A lone charged residue, a glutamate, stands among the valines and leucines on the helical part of this binding site, beside a proline-rich loop and a short strand. The target is an MmcQ/YjbR family DNA-binding protein from Microbacteriaceae, and the binder is a 63-residue minibinder with three helices.

Target sequence: MTDLPDALPADYEPAHVFRVVAIPLDRGWGVWLRAADDSVIHSFGIGLPPEMPFRPDVLEVLGPVLNLQFRLAYMDDSAWDELENHWSAVVYEYTPR

Starting binder sequence: SPENDEELFQQLKKVVIKKSGFPDKKVYEVMREKLKENPNTLKTPEGVFYLLDLVFKELKKRQ

Folding the sequences together gives this model.
């Protein structure tokens, strides 16, 4: 069990997040939520193997996490650009059905 | 929120079924058991990983 808080920071606003960046690390993935000016709004780790294919395997977990814990959405898996050592996607506020 | 936690649970259950090959009922039972033992795991992304690790280890034990 983690000792992390149960809720997002009080000042977190999904409308301020422009892009999500995911980087494979030694123990999983680092994920950064960035504003349009590239400043980091928030970051977190996901303990999935970095060898796991990002698309679709990592996204099957990361997508729901972004939707339901951060209220962020991306169009679909193809919105993620593979760059040299990371992935990124433009995101927008998640609207629950 | 409880509604978001339930939706996250359901989406994660689909992932576990796909990756483990176990049937829906078995995966559901194990996930509910581990979530009951670790009630705040759906509140953070790190918690999600911890829950999934516990679930996969338990399913492997029951093979």
């Amino acid at each position: 069990m983690t000792d992390l808080p149960d809720a997002l920071p009080a000042d977190y606003e999904p409308a301020h997040v422009f892009r999500v960046v995911a980087i494979p690390l030694d123990r999983g993935w680092g994920v950064w939520l960035r504003a349009a000016d590239d400043s980091v709004i928030h970051s977190f780790g996901i303990g999935l193997p970095p060898e796991m294919p990002f698309r679709p395997d990592v996204l099957e977990v990361l997508g729901p996490v972004l939707n339901l814990q951060f209220r962020l959405a991306y169009m679909d898996d193809s919105a993620w650009d593979e760059l040299e050592n990371h992935w990124s996607a433009v995101v927008y506020e998640y609207t629950p059905r | 929120s409880p509604e978001n936690d339930e939706e996250l649970f359901q989406q994660l259950k689909k992932v576990v079924i796909k990756k483990s090959g176990f049937p829906d009922k078995k995966v559901y039972e194990v996930m509910r058991e581990k979530l009951k033992e670790n009630p705040n795991t759906l509140k953070t992304p790190e918690g999600v990983f911890y829950l999934l690790d516990l679930v996969f280890k338990e399913l492997k034990k029951r093979q």

All structures here are models, and all effects on binding are estimates that no experiment has tested. Each mutant is made from the best design so far and compared with it, and its replacements carry forward only if it ranks higher.

What does K19Y, in the binder's first helix, do to the starting design? Computed binding goes down sharply. Lys19 lies against the target's Asp57 and forms a salt bridge with it, whereas the tyrosine mutant cannot be placed on the target with confidence. A neutral ring cannot pair with a carboxylate as lysine does, so the lost charge is a likely cause, though the added bulk may also matter.

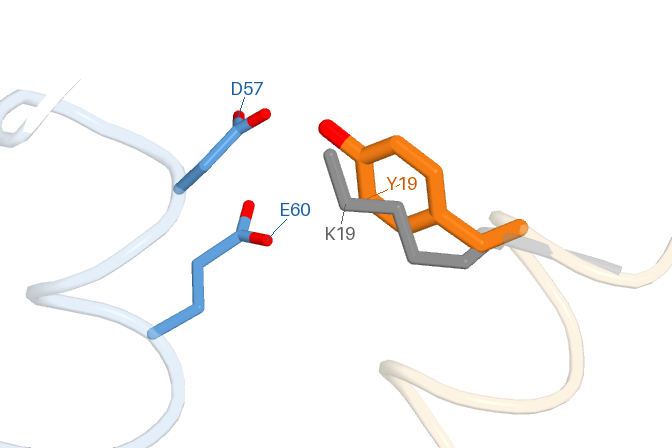
K19Y is laid onto the earlier design's pose, with the old side chain gray, the new one orange and the target's Asp57 and Glu60 blue. Here and below, any dashes link polar atoms that lie close in one sampled model; the text counts only contacts that most of the models share.

How does T44S, in the loop before the binder's third helix, fare? The mutant ranks lower. Thr44 makes a backbone hydrogen bond to the target's Gln69, and with serine the binding position becomes uncertain. Serine has the same backbone, so that contact does not explain the result. Threonine's branched side chain may help hold the loop in shape.

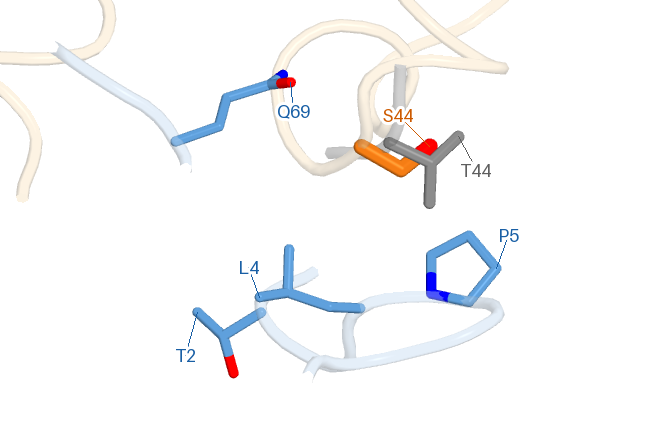
T44S is shown with the target's Thr2, Leu4, Pro5 and Gln69.

What if T44S comes together with T41F in the same loop? The pair is computed to be strongly unfavorable. The binder's Thr41 has no steady contact with the target, while Thr44 bonds to the target's Gln69, and the mutant yields no reliable complex. The drop exceeds that for T44S alone, which suggests that a large ring at position 41 further disturbs the loop.

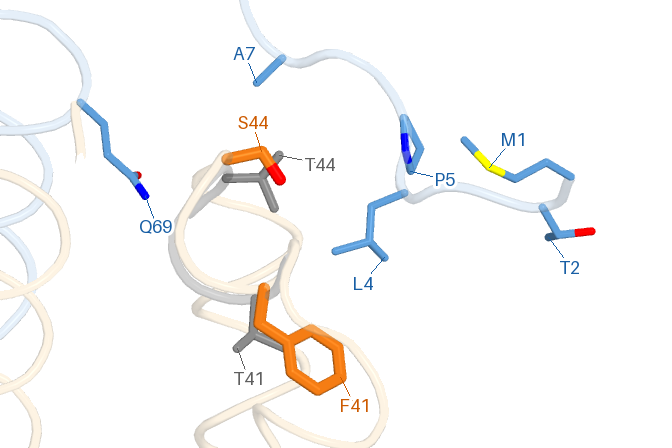
T41F and T44S appear with the target's Met1, Thr2, Leu4, Pro5, Ala7 and Gln69.

Where does a mutant rank with K19F in the first helix and E46N in the third? It ranks lower than the starting design. The replacements remove the binder's salt bridge to the target's Asp57 and shorten the side chain that hydrogen-bonds to the backbone of the target's Gly45. No dependable arrangement emerges for the mutant, and either change could be responsible.

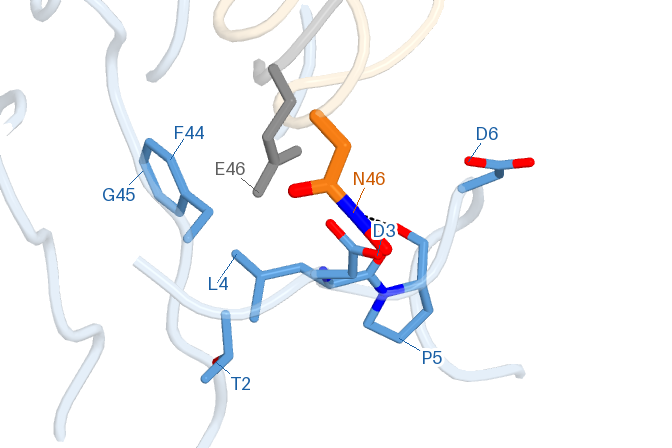
E46N is drawn with the target's Thr2, Asp3, Leu4, Pro5, Asp6, Phe44 and Gly45.

What happens with E46L alone? Computed binding falls steeply. The binder's Glu46 accepts a hydrogen bond from the backbone of Gly45 in the target's strand. Leucine has no polar side-chain atom to do this, and the mutant finds no well-defined place on the target. The strand's backbone probably prefers a polar neighbor.

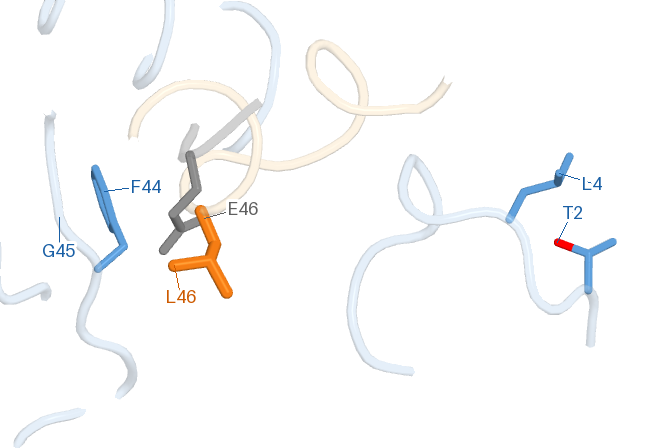
E46L is shown near the target's Thr2, Leu4, Phe44 and Gly45.

How does N4I, near the beginning of the first helix, affect the design? Computed binding goes up, and this mutant becomes the best design so far. Asn4 only grazes the target's Leu68, whereas Ile4 packs against it. A branched hydrocarbon is a better partner for leucine than an amide is, so the gain plausibly comes from burying more nonpolar surface.

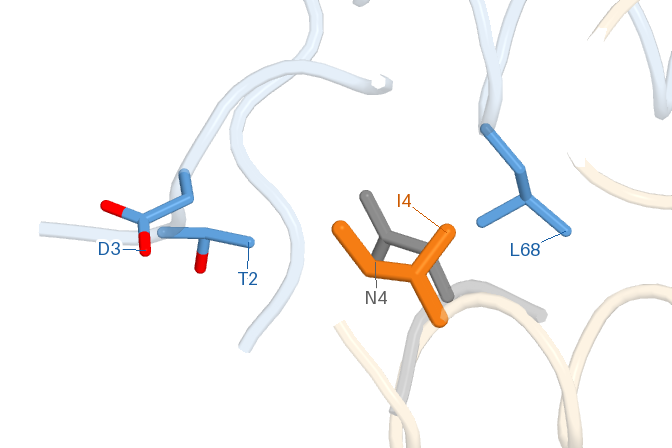
N4I appears beside the target's Thr2, Asp3 and Leu68.

With Ile4 in place, what comes of I4L, K18E and F49M together? The mutant ranks far lower. In the best design so far, Ile4 meets the target's Leu68, Lys18 forms a salt bridge with its Glu60, and Phe49 in the third helix rests on its Ile46, Leu48 and Val61. The mutant's own contacts cannot be trusted. Glu18 would face a like charge and Met49 would trade a rigid ring for a flexible chain, but their effects cannot be separated from that of I4L.

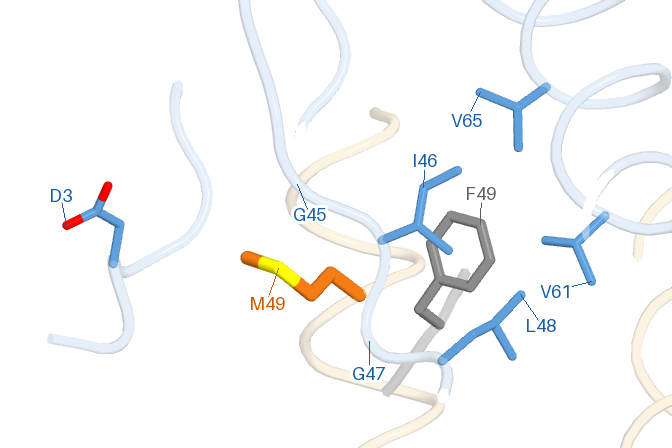
F49M is drawn with the target's Asp3, Gly45, Ile46, Gly47, Leu48, Val61 and Val65.

What is the effect of combining K18F, L42Q and P45K? The combination is computed to be very unfavorable. Beforehand, Lys18 pairs with the target's Glu60, Leu42 in the loop makes a backbone hydrogen bond to its Gln69, and Pro45 in the third helix nestles against its Phe44 and Phe70. Afterward there is no convincing fit. Losing the salt bridge and pushing a charge toward aromatic rings are both plausible costs, though neither is isolated.

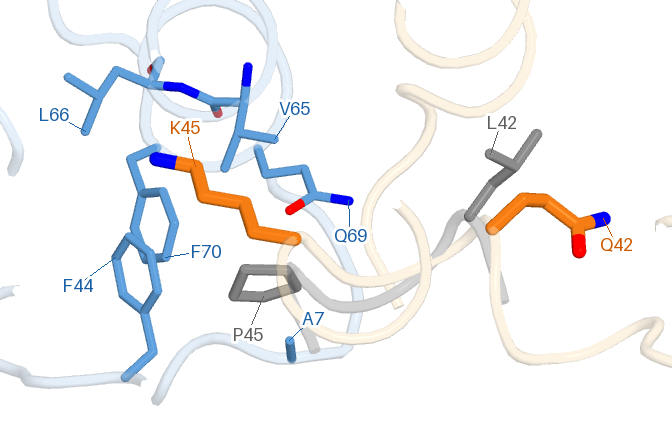
P45K and L42Q are laid onto the earlier design's pose, with the target's Ala7, Phe44, Val65, Leu66, Gln69 and Phe70.

How does the design respond to D24E and K26E in the second helix, with D53Y in the third? Computed binding goes up greatly, and all three replacements carry forward. Positions 24 and 26 make no steady target contact before or after. Asp53 makes none either, but Tyr53 lies against Pro49 and Met52 in the target's loop, nonpolar partners that suit an aromatic ring.

The first helix also changes its contacts: Lys19 gives up its salt bridge to the target's Asp57 and settles against Pro56 and Glu60, while the binder's Ser20 reaches the target's Phe54. The new tyrosine is the most direct explanation for the gain, but this is an inference, since the replacements arrive together.

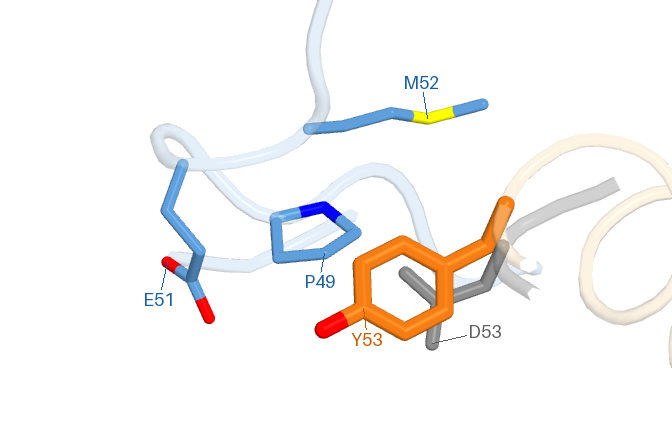
D53Y is shown with the target's Pro49, Glu51 and Met52.

What do I4Y and P45D do to this design? They send computed binding far down. Ile4 covers the target's Leu68 and Pro45 its Phe44 and Phe70, while the mutant has no clear binding position. Aspartate, like the earlier lysine at position 45, would bring a charge to a nonpolar patch and remove proline's rigidity. The larger side chain at position 4 could also contribute.

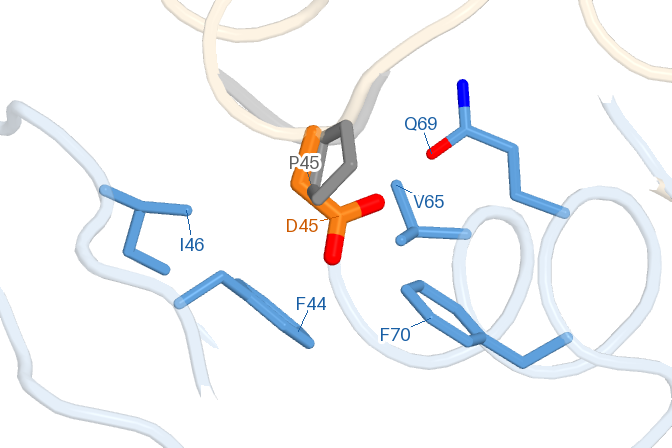
P45D is laid onto the earlier design's pose, with the target's Phe44, Ile46, Val65, Gln69 and Phe70.

Is F49L, which exchanges one nonpolar side chain for another, favorable or unfavorable? It is computed to be strongly unfavorable. Leu49 touches the same target residues as Phe49, namely Ile46, Leu48 and Val61. The binder's Gln11 and Pro45 even gain contacts, with the target's Leu68 and Val65 respectively, so the contacts alone do not explain the drop. The broad, flat ring may fill this hydrophobic space more completely than leucine can.

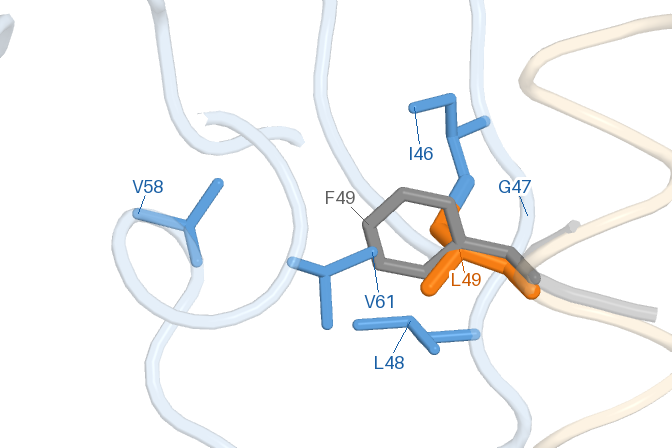
F49L appears among the target's Ile46, Gly47, Leu48, Val58 and Val61.

Where do Q11E in the first helix and K34I in the second leave the design? The mutant ranks higher and becomes the best design so far. Glu11 rests on the target's Pro64 just as Gln11 does, and neither lysine nor isoleucine at position 34 has a steady target contact. The contacts offer no reason for the gain, which might reflect charge or the binder's own stability and cannot be assigned to either replacement.

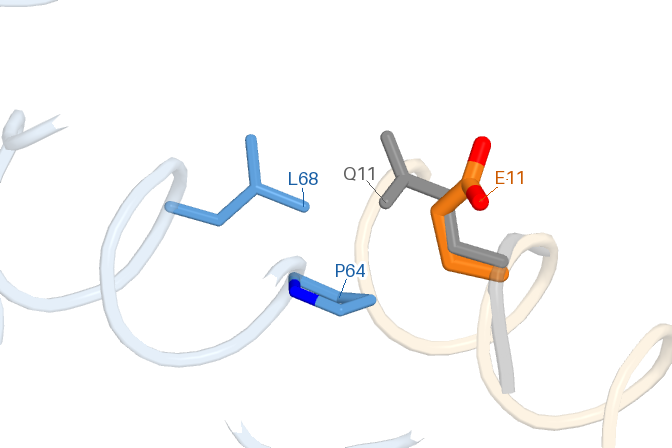
Q11E is drawn beside the target's Pro64 and Leu68.

What follows from L8V in the first helix? Computed binding goes down by a wide margin. Leu8 fits against the target's Pro64, Leu68 and Gln69, and with valine the model no longer settles on a credible complex. Valine is shorter and less suited to a helix, so it may fail to reach this surface or may weaken the helix that presents it.

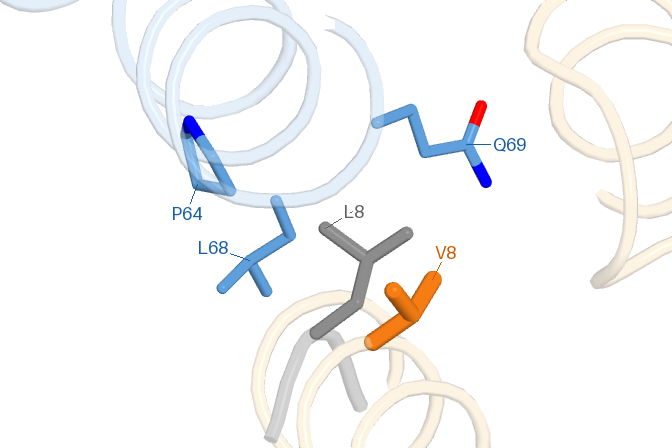
L8V is shown with the target's Pro64, Leu68 and Gln69.

And what of a larger side chain there, in L8F? This mutant also ranks far lower. Phe8 keeps leucine's contacts with the target's Pro64, Leu68 and Gln69 and adds Val65, so no lost contact accounts for the result. Since both a smaller and a larger nonpolar residue fare poorly, the position seems to depend on leucine's particular shape.

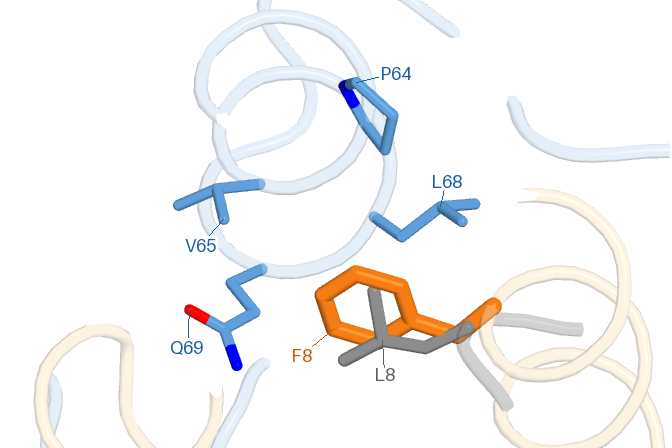
L8F is shown with the target's Pro64, Val65, Leu68 and Gln69.

How does K19I compare with the best design so far? It ranks lower. By this stage Lys19 lies along the target's Phe54, Pro56 and Glu60 and forms a salt bridge with Glu60. Ile19 keeps the packing against Phe54 and Pro56 but loses Glu60 altogether. Lysine appears to do two jobs, with its hydrocarbon stem meeting the loop and its charged tip meeting the acid, and isoleucine can do only the first.

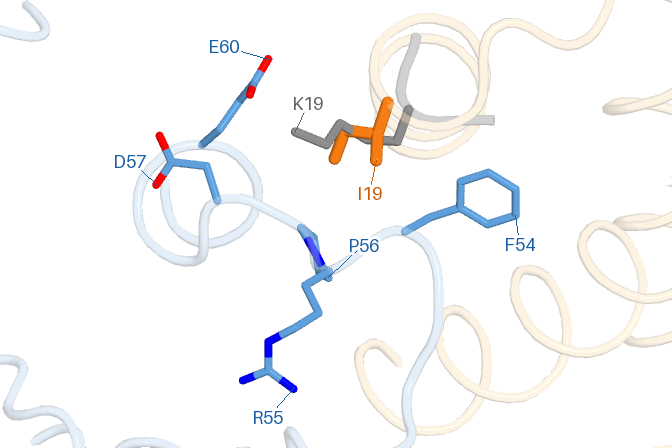
K19I appears with the target's Phe54, Arg55, Pro56, Asp57 and Glu60.

What happens when L12A in the first helix is paired with F22Y in the loop after it? The pair is computed to be highly unfavorable. Leu12 only brushes the target's Val61, and Phe22 hardly reaches its Phe54, yet the mutant cannot be positioned reliably. Such light contacts do not account for so large a drop. Alanine may leave a gap in the binder's own packing, or the new hydroxyl may fit poorly, and this mutant cannot distinguish the two.

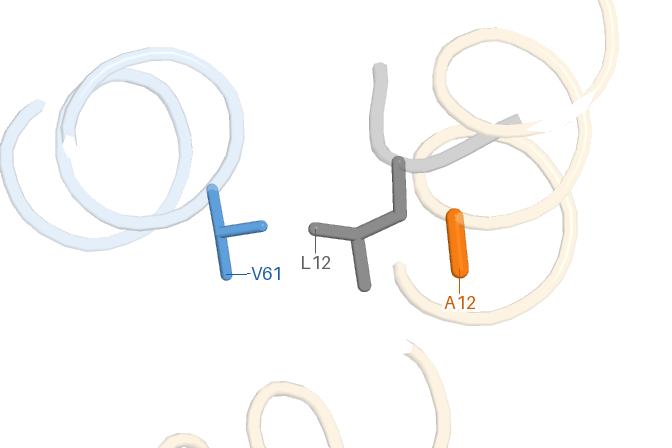
L12A is shown with the target's Val61.

What results from E7D, K19R and Y53F? Computed binding stays about level, and they are not carried forward. In the first helix, Asp7 keeps Glu7's contact with the target's Leu68 and adds a salt bridge to its Arg97. Arg19 still meets the target's Phe54 and Pro56 and pairs with its Glu60, and Phe53 still covers its Pro49 and Met52. This suggests that either positive residue serves at position 19 and that the tyrosine hydroxyl is dispensable, although gains and losses could be cancelling.

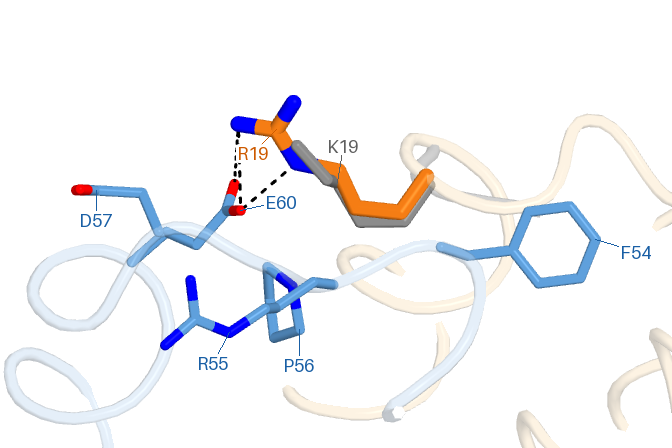
K19R is drawn with the target's Phe54, Arg55, Pro56, Asp57 and Glu60.

How does E7W fare on its own? Computed binding goes down steeply. The binder's Glu7 lies against the target's Leu68, while the tryptophan mutant's place on the target is uncertain. A nonpolar ring might seem a good partner for leucine, but it may be too bulky here, or the negative charge shared by glutamate and aspartate may matter.

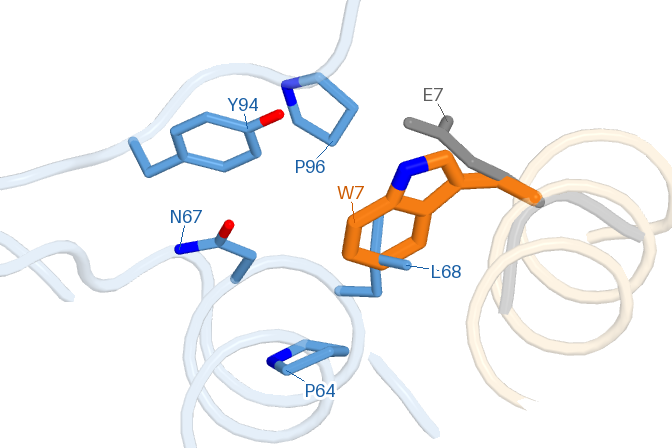
E7W is laid onto the earlier design's pose, with the target's Pro64, Asn67, Leu68, Tyr94 and Pro96.

Where does a mutant with L8D and K19F, both in the first helix, rank? It ranks far lower. In the best design so far, Leu8 meets the target's Pro64, Leu68 and Gln69, and Lys19 lies along its Phe54 and Pro56 while pairing with its Glu60. The mutant gives no trustworthy complex. Aspartate would put a charge on a largely nonpolar surface and phenylalanine cannot form the salt bridge, so both may contribute.

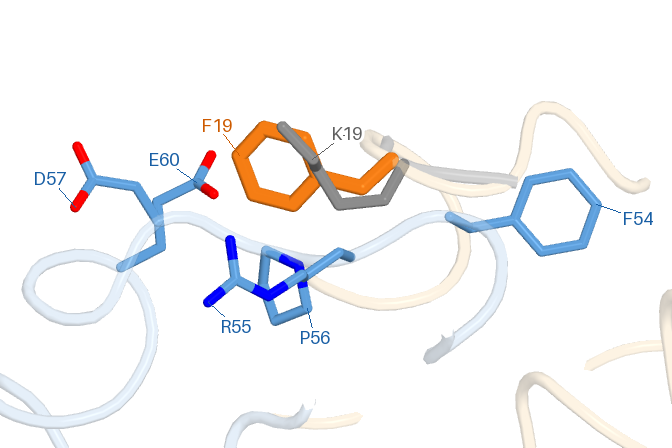
K19F is laid onto the earlier design's pose, with the target's Phe54, Arg55, Pro56, Asp57 and Glu60.

The best design overall carries N4I, Q11E, D24E, K26E, K34I and D53Y. It ranks far higher than the starting design, and its interface is predicted with confidence.

Final binder sequence: SPEIDEELFQELKKVVIKKSGFPEKEVYEVMREILKENPNTLKTPEGVFYLLYLVFKELKKRQ

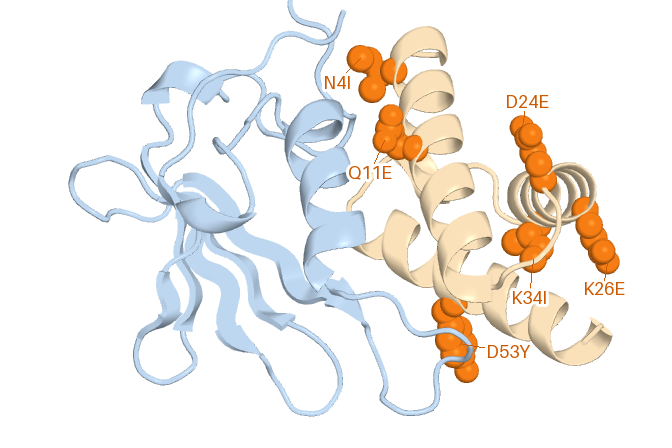
The whole final complex is shown with the target pale blue, the binder pale orange and the side chains that differ from the start as orange spheres.

The predictions favor a binder that covers this target's nonpolar surface with closely fitting side chains and meets its Glu60 with positive charge. In the binder's first helix, that means isoleucine at position 4 and leucine at 8 against the target's Leu68, an acidic residue at 7, and lysines at 18 and 19, with arginine a possible alternative at 19. The binder's loop holds the target's Gln69 through backbone hydrogen bonds from Leu42 and Thr44, and threonine is preferred to serine.

In the third helix, the predictions favor Pro45 against the target's Phe44 and Phe70, glutamate over leucine at 46, Phe49 against the target's Ile46, Leu48 and Val61, and probably an aromatic ring at 53 over its Pro49 and Met52. The binder's Val48, Leu52 and Phe56 extend this nonpolar face, though no mutant tests them. The changes to avoid, as far as the models show, are removing the positive charges near the target's Glu60, placing a charge at binder positions 8 or 45, resizing Leu8, shrinking Phe49 and adding a bulky ring at 7.